Scientist: The site on this chorismate mutase from Hyphomicrobiales is a largely hydrophobic stretch of helices, interrupted by charged side chains. How does a binder cover the greasy surface while accommodating those charges?

The target sequence is: MADGQQTTLPQLREVIDRIDRDLVTLIAERVRCLDQVIAVKTREGIPAAIPERVEEVVAHVRAEAEAAGVPPDLAEMLWRSLIGWSITYEEGHLKSAKS

The starting minibinder, 81 residues long, is: QSMSEDIRAMADLLKILVYAQLLEIAEEEGDIELYRDVLEMMRDKIERLRDNPNFADAYRKARRFLREYERRLEEMERRAS

The predicted pose of the binder on its target:
């Protein structure tokens, strides 16, 4: 915002509300994609958690956060929470043996 | 917890990043009123996580970041007085 007018709190709230809706939609889409990921991992015998890939994603997220002026430690904490949820979801759907 | 409750919790977690970016901008610009307003929005989103057990650890860690931003507000207010 580089014009001579100040951004108001109601204007910010409108932008944030749109971002909120978009985030819910994108996360729901991400979860739907996990069903396809589960199908592939089941066929190929791949575990839900792939530690090396997790660390790759975290490094990328930290770099993107720094570029956006967001604290990298916060971005990492939040993304590890999402990744952890996804791994638990995948583990619940990948084969677990029961007697 | 239902799937939709977890999706909402994950969205709330990502919104904290949006608020953090706004807090950094407000601090850089010296806009204490905006900082205070955004901090309240961040606090509300963090508190919504309190009762979702799938995100109990995230809630505790997010509260530590909230306290850091609160300390920065106190510092900003002290320097402006």
């Amino acid at each position: 915002m580089a014009d001579g007018q100040q951004t108001t709190l109601p204007q910010l709230r409108e932008v944030i509300d749109r971002i909120d809706r978009d985030l819910v939609t994108l996360i729901a889409e991400r979860v739907r994609c996990l069903d396809q990921v589960i199908a592939v991992k089941t066929r190929e015998g791949i575990p839900a958690a792939i530690p090396e890939r997790v660390e790759e994603v975290v490094a990328h997220v930290r770099a993107e956060a720094e570029a956006a002026g967001v604290p990298p430690d916060l971005a990492e904490m939040l993304w590890r929470s999402l990744i952890g949820w996804s791994i638990t979801y995948e583990e619940g759907h990948l084969k677990s043996a029961k007697s | 917890q239902s799937m939709s409750e977890d999706i909402r919790a994950m969205a709330d977690l990502l919104k904290i990043l949006v608020y953090a970016q706004l807090l950094e901008i407000a601090e850089e610009e010296g806009d204490i009123e905006l900082y205070r307003d955004v901090l309240e929005m961040m606090r509300d989103k963090i508190e919504r996580l309190r009762d979702n057990p799938n995100f109990a650890d995230a809630y505790r860690k997010a509260r530590r970041f909230l306290r850091e931003y609160e300390r920065r507000l106190e510092e900003m207010e002290r320097r402006a007085s």

Colleague: Its first helix lies along the hydrophobic surface, with the second and third helices at the flanks. All structures and binding effects here are computed, not measured. Each variant is compared with the reference, the best design so far.

Scientist: What happens with Ala11Leu and Leu13Asn in the first helix?

Colleague: That variant is expected to be a much weaker binder. Originally, binder Ala11 sits against target Leu23 and Val24, and binder Leu13 against target Leu78 and Leu82. The variant cannot be placed reliably. Crowding at 11 or a polar amide among leucines could be responsible.

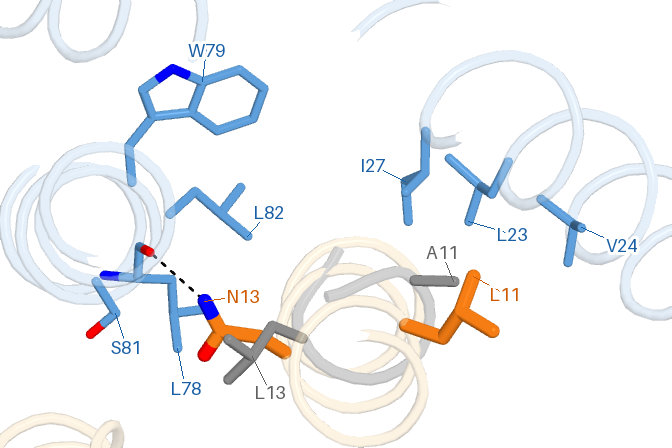
Ala11Leu and Leu13Asn near target Leu23, Val24, Leu78 and Leu82, with old side chains gray, new ones orange and target residues blue. Throughout, dashed lines are the polar contacts of just the one model drawn; the text goes by what most predictions agree on, which may be fewer bonds.

Scientist: And Leu14Trp with Phe65Ile?

Colleague: Together they are expected to reduce affinity sharply. Binder Leu14 nestles among target Leu23, Ile27, Trp79 and Leu82, while Phe65, on the binder's third helix, covers target Asp73, Leu74 and Met77. No trustworthy arrangement emerges afterward. Tryptophan may be too large, or isoleucine too short.

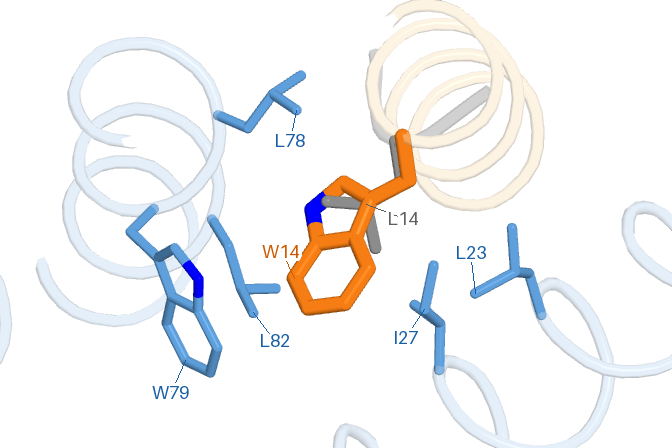
Leu14Trp among target Leu23, Ile27, Trp79 and Leu82.

Scientist: What about Met41Tyr in the second helix and Tyr69Leu in the third?

Colleague: A much weaker binder is expected, and its position is uncertain. Binder Met41 only grazes target Leu9, Arg13 and Ile16, as binder Tyr69 does target Pro71. Such light contacts don't explain the loss.

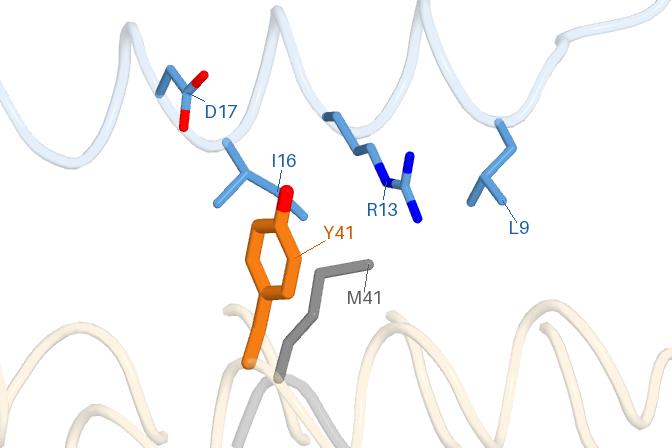
Met41Tyr beside target Leu9, Arg13 and Ile16.

Scientist: How do Leu13Ala and Ile16Tyr fare?

Colleague: They are expected to reduce affinity greatly. In the reference, binder Leu13 and Ile16 together cover target Leu74, Leu78 and Leu82. Alanine could leave a gap and tyrosine could crowd its neighbors, but the variant has no dependable structure to check.

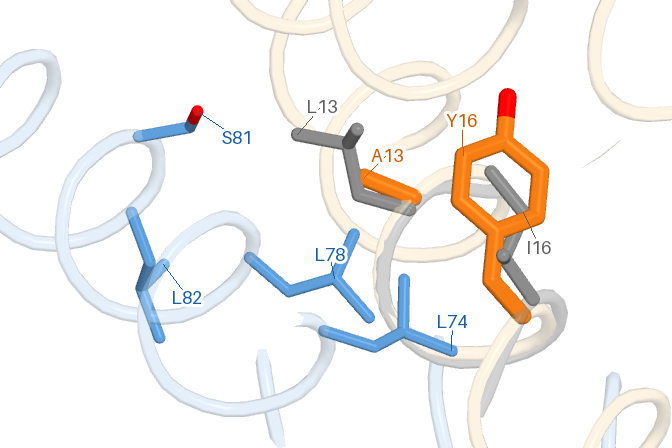
Leu13Ala and Ile16Tyr near target Leu74, Leu78 and Leu82.

Scientist: And Met10Ser with Leu14Phe?

Colleague: This is expected to be a far weaker binder. Binder Met10 touches target Ile27, Leu82 and Trp85, whereas serine reaches only Ile27. Phenylalanine at 14 keeps leucine's partners. Lost hydrophobic coverage at 10 is a plausible cause, though the bulkier ring may contribute.

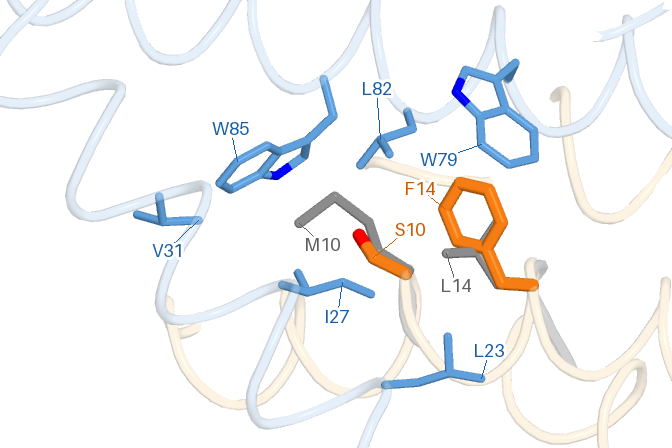
Met10Ser and Leu14Phe with target Leu23, Ile27, Trp79, Leu82 and Trp85.

Scientist: What does Phe65Met do alone?

Colleague: It is expected to reduce affinity steeply. With the ring against target Asp73, Leu74 and Met77 replaced, the binder has no convincing placement. This suggests that a flexible chain cannot substitute for a broad, rigid face there.

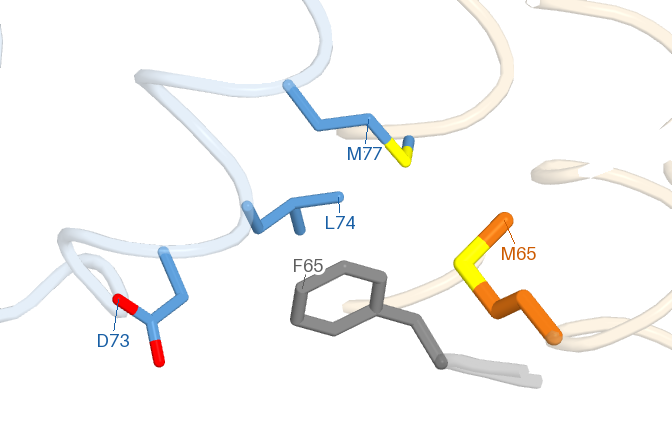
Phe65Met beside target Asp73, Leu74 and Met77.

Scientist: What about Leu13Met with Lys61Phe?

Colleague: That variant is expected to be a stronger binder, and it becomes the reference. Binder Met13 keeps target Leu78 and Leu82 and adds Ser81. On the third helix, binder Phe61 meets target Met77, as lysine did. Other contacts shift: binder Phe65 trades target Met77 for Pro71, and binder Lys15 loses its salt bridge to target Asp20. Methionine's reach or phenylalanine's nonpolar surface may help, but their effects aren't separated.

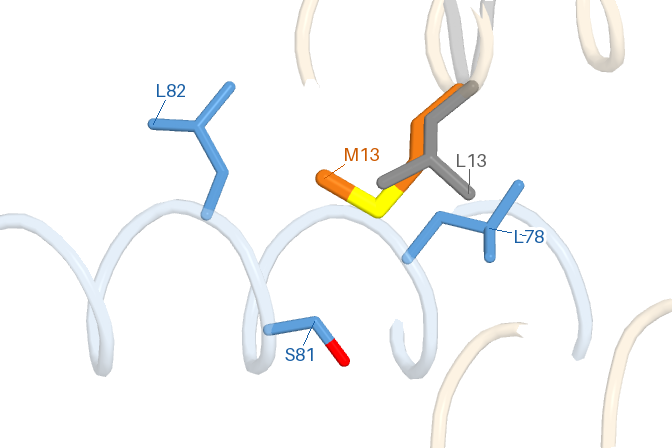
Leu13Met near target Leu78, Ser81 and Leu82.

Scientist: From there, what do Asp6Arg and Lys15Arg do?

Colleague: They are expected to reduce affinity. Binder Arg6 still touches target Trp85 but lacks aspartate's hydrogen bond to it. Binder Arg15 gains a salt bridge to target Asp20 while losing Leu23. Arginine's side chain cannot accept a hydrogen bond from tryptophan, and the new charge pair may not compensate.

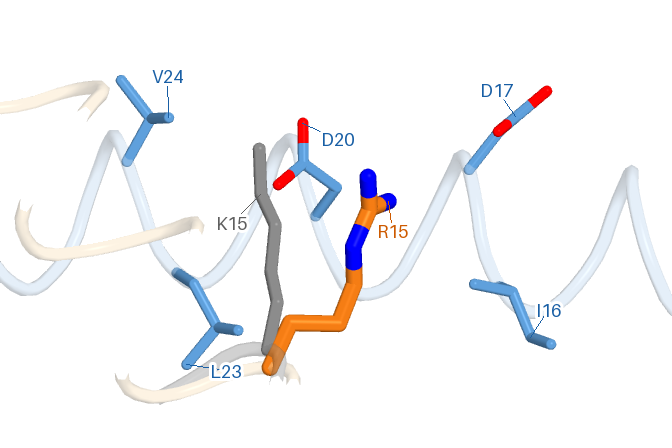
Lys15Arg near target Asp20 and Leu23.

Scientist: And Met41Glu with Phe65Leu?

Colleague: The result is expected to be a much weaker binder. Binder position 41 exchanges packing against target Arg13 and Ile16 for a salt bridge to that arginine. Binder Leu65 retains target Leu74 but loses Pro71 and Asp73. That fits a need for the ring, although either mutation could hurt.

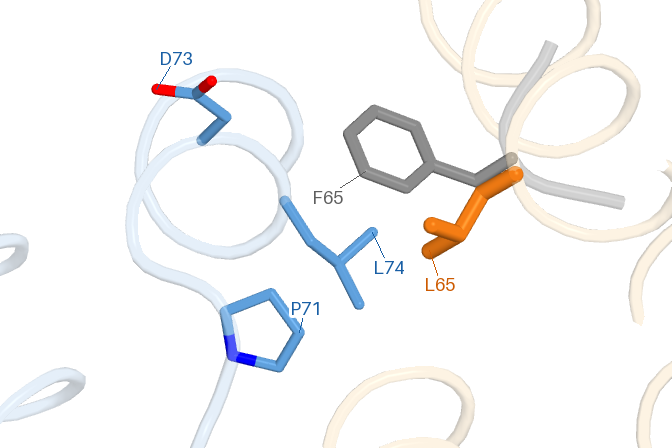
Phe65Leu beside target Pro71, Asp73 and Leu74.

Scientist: How does Gln21Ile, further along the first helix, fare?

Colleague: It is expected to reduce affinity substantially. Both side chains touch target Val70, but only glutamine hydrogen-bonds to the backbone of target Ala68. That bond probably anchors this part of the helix, and a hydrocarbon cannot supply it.

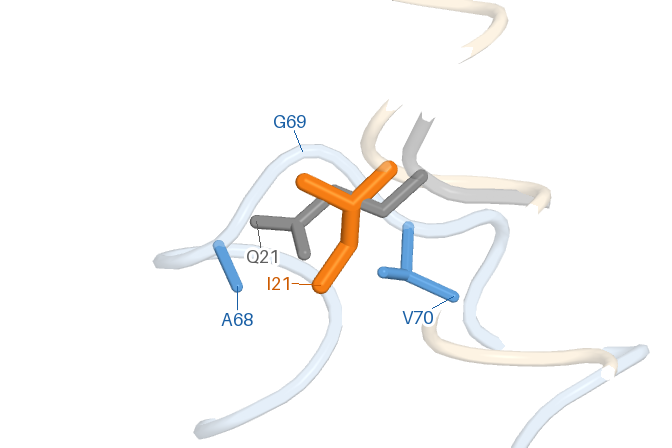
Gln21Ile near target Ala68, Gly69 and Val70.

Scientist: What about Asp37Glu in the second helix?

Colleague: This mutation is expected to enhance affinity and is carried into the reference. Both acids form a salt bridge with target Arg13, so the contacts alone don't explain the gain. Glutamate's extra methylene may let the charges meet with less strain.

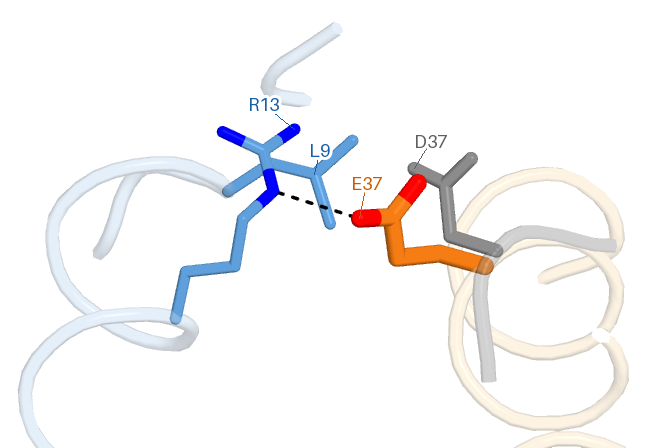
Asp37Glu beside target Leu9 and Arg13.

Scientist: And Tyr19Trp with Glu37Gln?

Colleague: A weaker binder is expected. Binder Tyr19 hydrogen-bonds to target Asp20, while tryptophan instead rests against target Ile16. Neutral glutamine at 37 loses the bridge to target Arg13. Either loss could matter, despite new bridges from binder Lys15 and Lys45 to target Asp20.

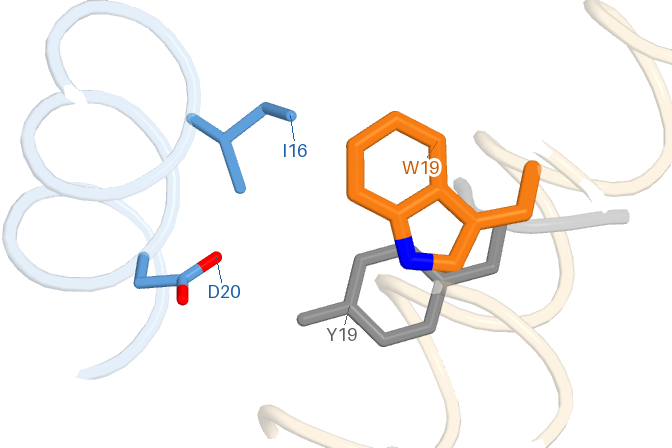
Tyr19Trp near target Ile16 and Asp20.

Scientist: What do Leu34Pro and Ala58Leu do?

Colleague: They are expected to reduce affinity severely. Binder Leu34 lies against target Leu9 and Leu12, which proline hardly reaches. Binder Leu58 engages target Met77 and Leu78, where alanine made little contact. Proline lacks a backbone amide hydrogen and may disrupt the second helix, outweighing any added packing.

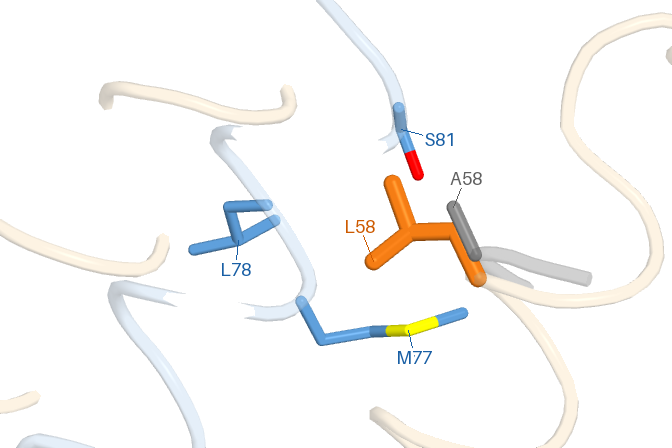
Ala58Leu near target Met77, Leu78 and Ser81.

Scientist: How about Met10Tyr with Glu37Asp?

Colleague: That is expected to be a far weaker binder. Binder Tyr10 keeps methionine's partners and adds a hydrogen bond to target Arg30, but binder Met3, Ile7 and Ala11 lose some packing, perhaps because the ring displaces the helix. Meanwhile, binder Asp37 touches target Leu9 instead of pairing with Arg13, so tyrosine cannot take all the blame.

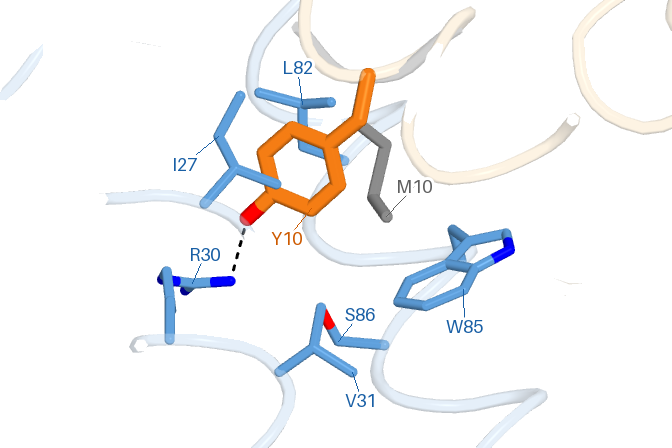
Met10Tyr among target Ile27, Arg30, Leu82 and Trp85.

Scientist: And Asp12Asn in the first helix?

Colleague: It is expected to reduce affinity. Neither residue makes lasting contact with the target, and binder Ala11 even gains target Leu23. The contacts leave the cost of removing this charge unexplained.

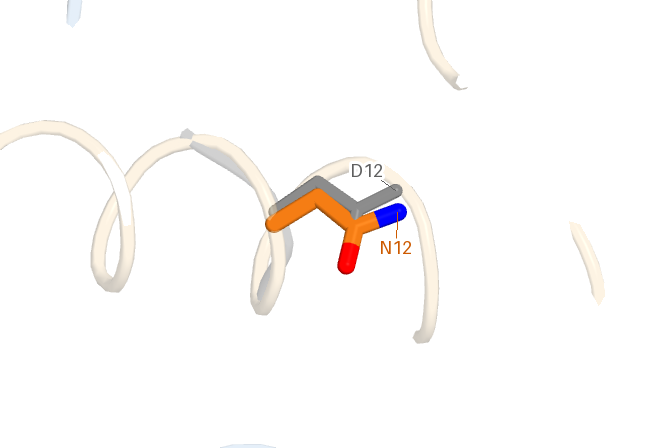
Asp12Asn, with no target residue close enough to be drawn.

Scientist: What about Lys15Ala with Ile25Arg on that same helix?

Colleague: The variant is expected to be a stronger binder and becomes the reference. Binder Ala15 only brushes target Asp20 and Leu23, which lysine leaned against. Binder Lys45 now forms a salt bridge with that aspartate, and binder Ala11 reaches that leucine. Trimming lysine may make room, though both contacts also appear in the Tyr19Trp and Glu37Gln variant. Position 25 has no persistent target contact before or after, but could still contribute.

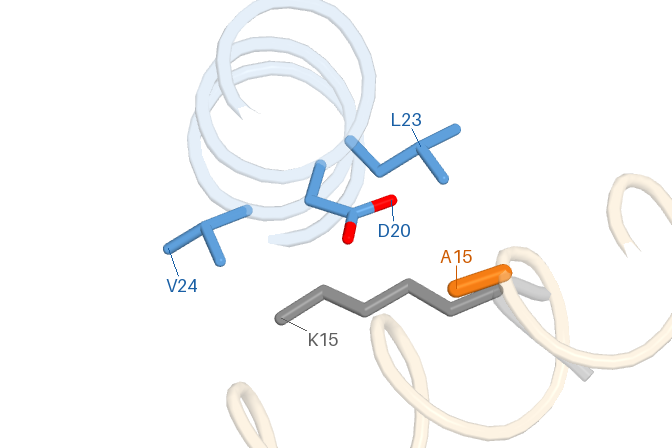
Lys15Ala near target Asp20, Leu23 and Val24.

Scientist: How does Met13Arg fare?

Colleague: It is expected to reduce affinity greatly. The binder's new arginine hydrogen-bonds to target Ser81 but gives up methionine's packing against Leu78, Ser81 and Leu82. A charged group probably suits this greasy patch poorly.

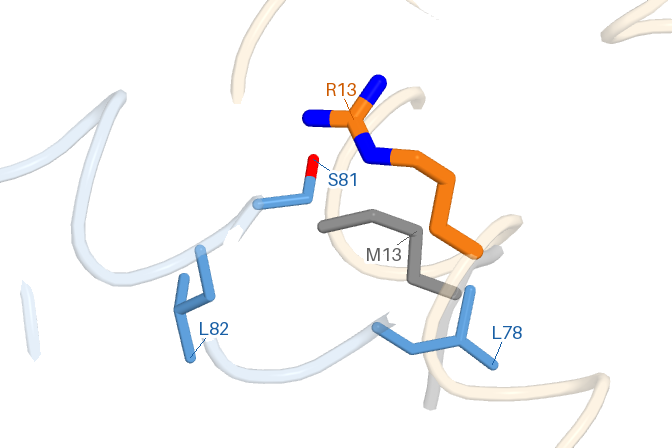
Met13Arg beside target Leu78, Ser81 and Leu82.

Scientist: Which design is best overall?

Colleague: The one carrying Leu13Met, Lys15Ala, Ile25Arg, Asp37Glu and Lys61Phe. It is expected to be a much stronger binder than the start, and its interface is predicted with confidence.

Its sequence is: QSMSEDIRAMADMLAILVYAQLLERAEEEGDIELYREVLEMMRDKIERLRDNPNFADAYRFARRFLREYERRLEEMERRAS

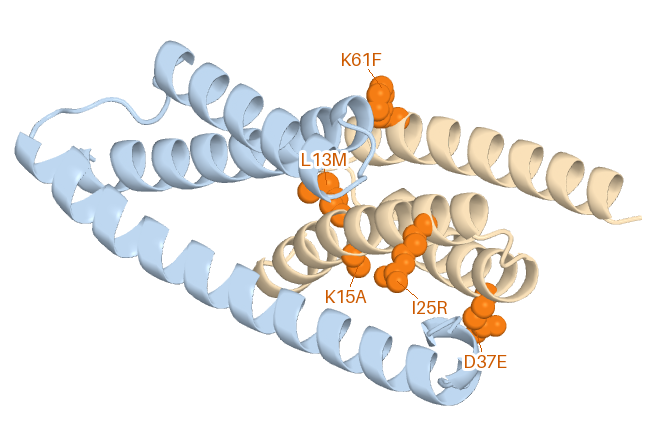
The whole final complex, with the target pale blue, the binder pale orange and side chains that differ from the start as orange spheres.

Scientist: So what does this target want from a binder?

Colleague: The predictions favor nonaromatic hydrophobic side chains along the middle of the first helix: binder Met10, Met13, Leu14, Ile16 and Leu17, facing target Leu23, Ile27, Leu78 and Leu82. On the third helix they favor phenylalanine at 65, near target Pro71 and Leu74. Binder Phe61, Ala15 and Arg25 have support only as members of pairs.

Around that core, they favor matched polar partners: binder Asp6 with target Trp85, binder Gln21 with the target's Ala68 backbone, binder Glu37 with target Arg13, and binder Tyr19 and Lys45 with target Asp20.

The clearest things to avoid, judging from single mutations, are arginine at 13, losing the ring at 65, losing the hydrogen bond at 21 and neutralizing binder Asp12. Paired mutations also caution, less directly, against aromatic bulk at 10, 14 or 16, shrinking 10 or 13, and proline within a helix. An added salt bridge or hydrogen bond is no assurance of better predicted affinity when it comes at the expense of packing.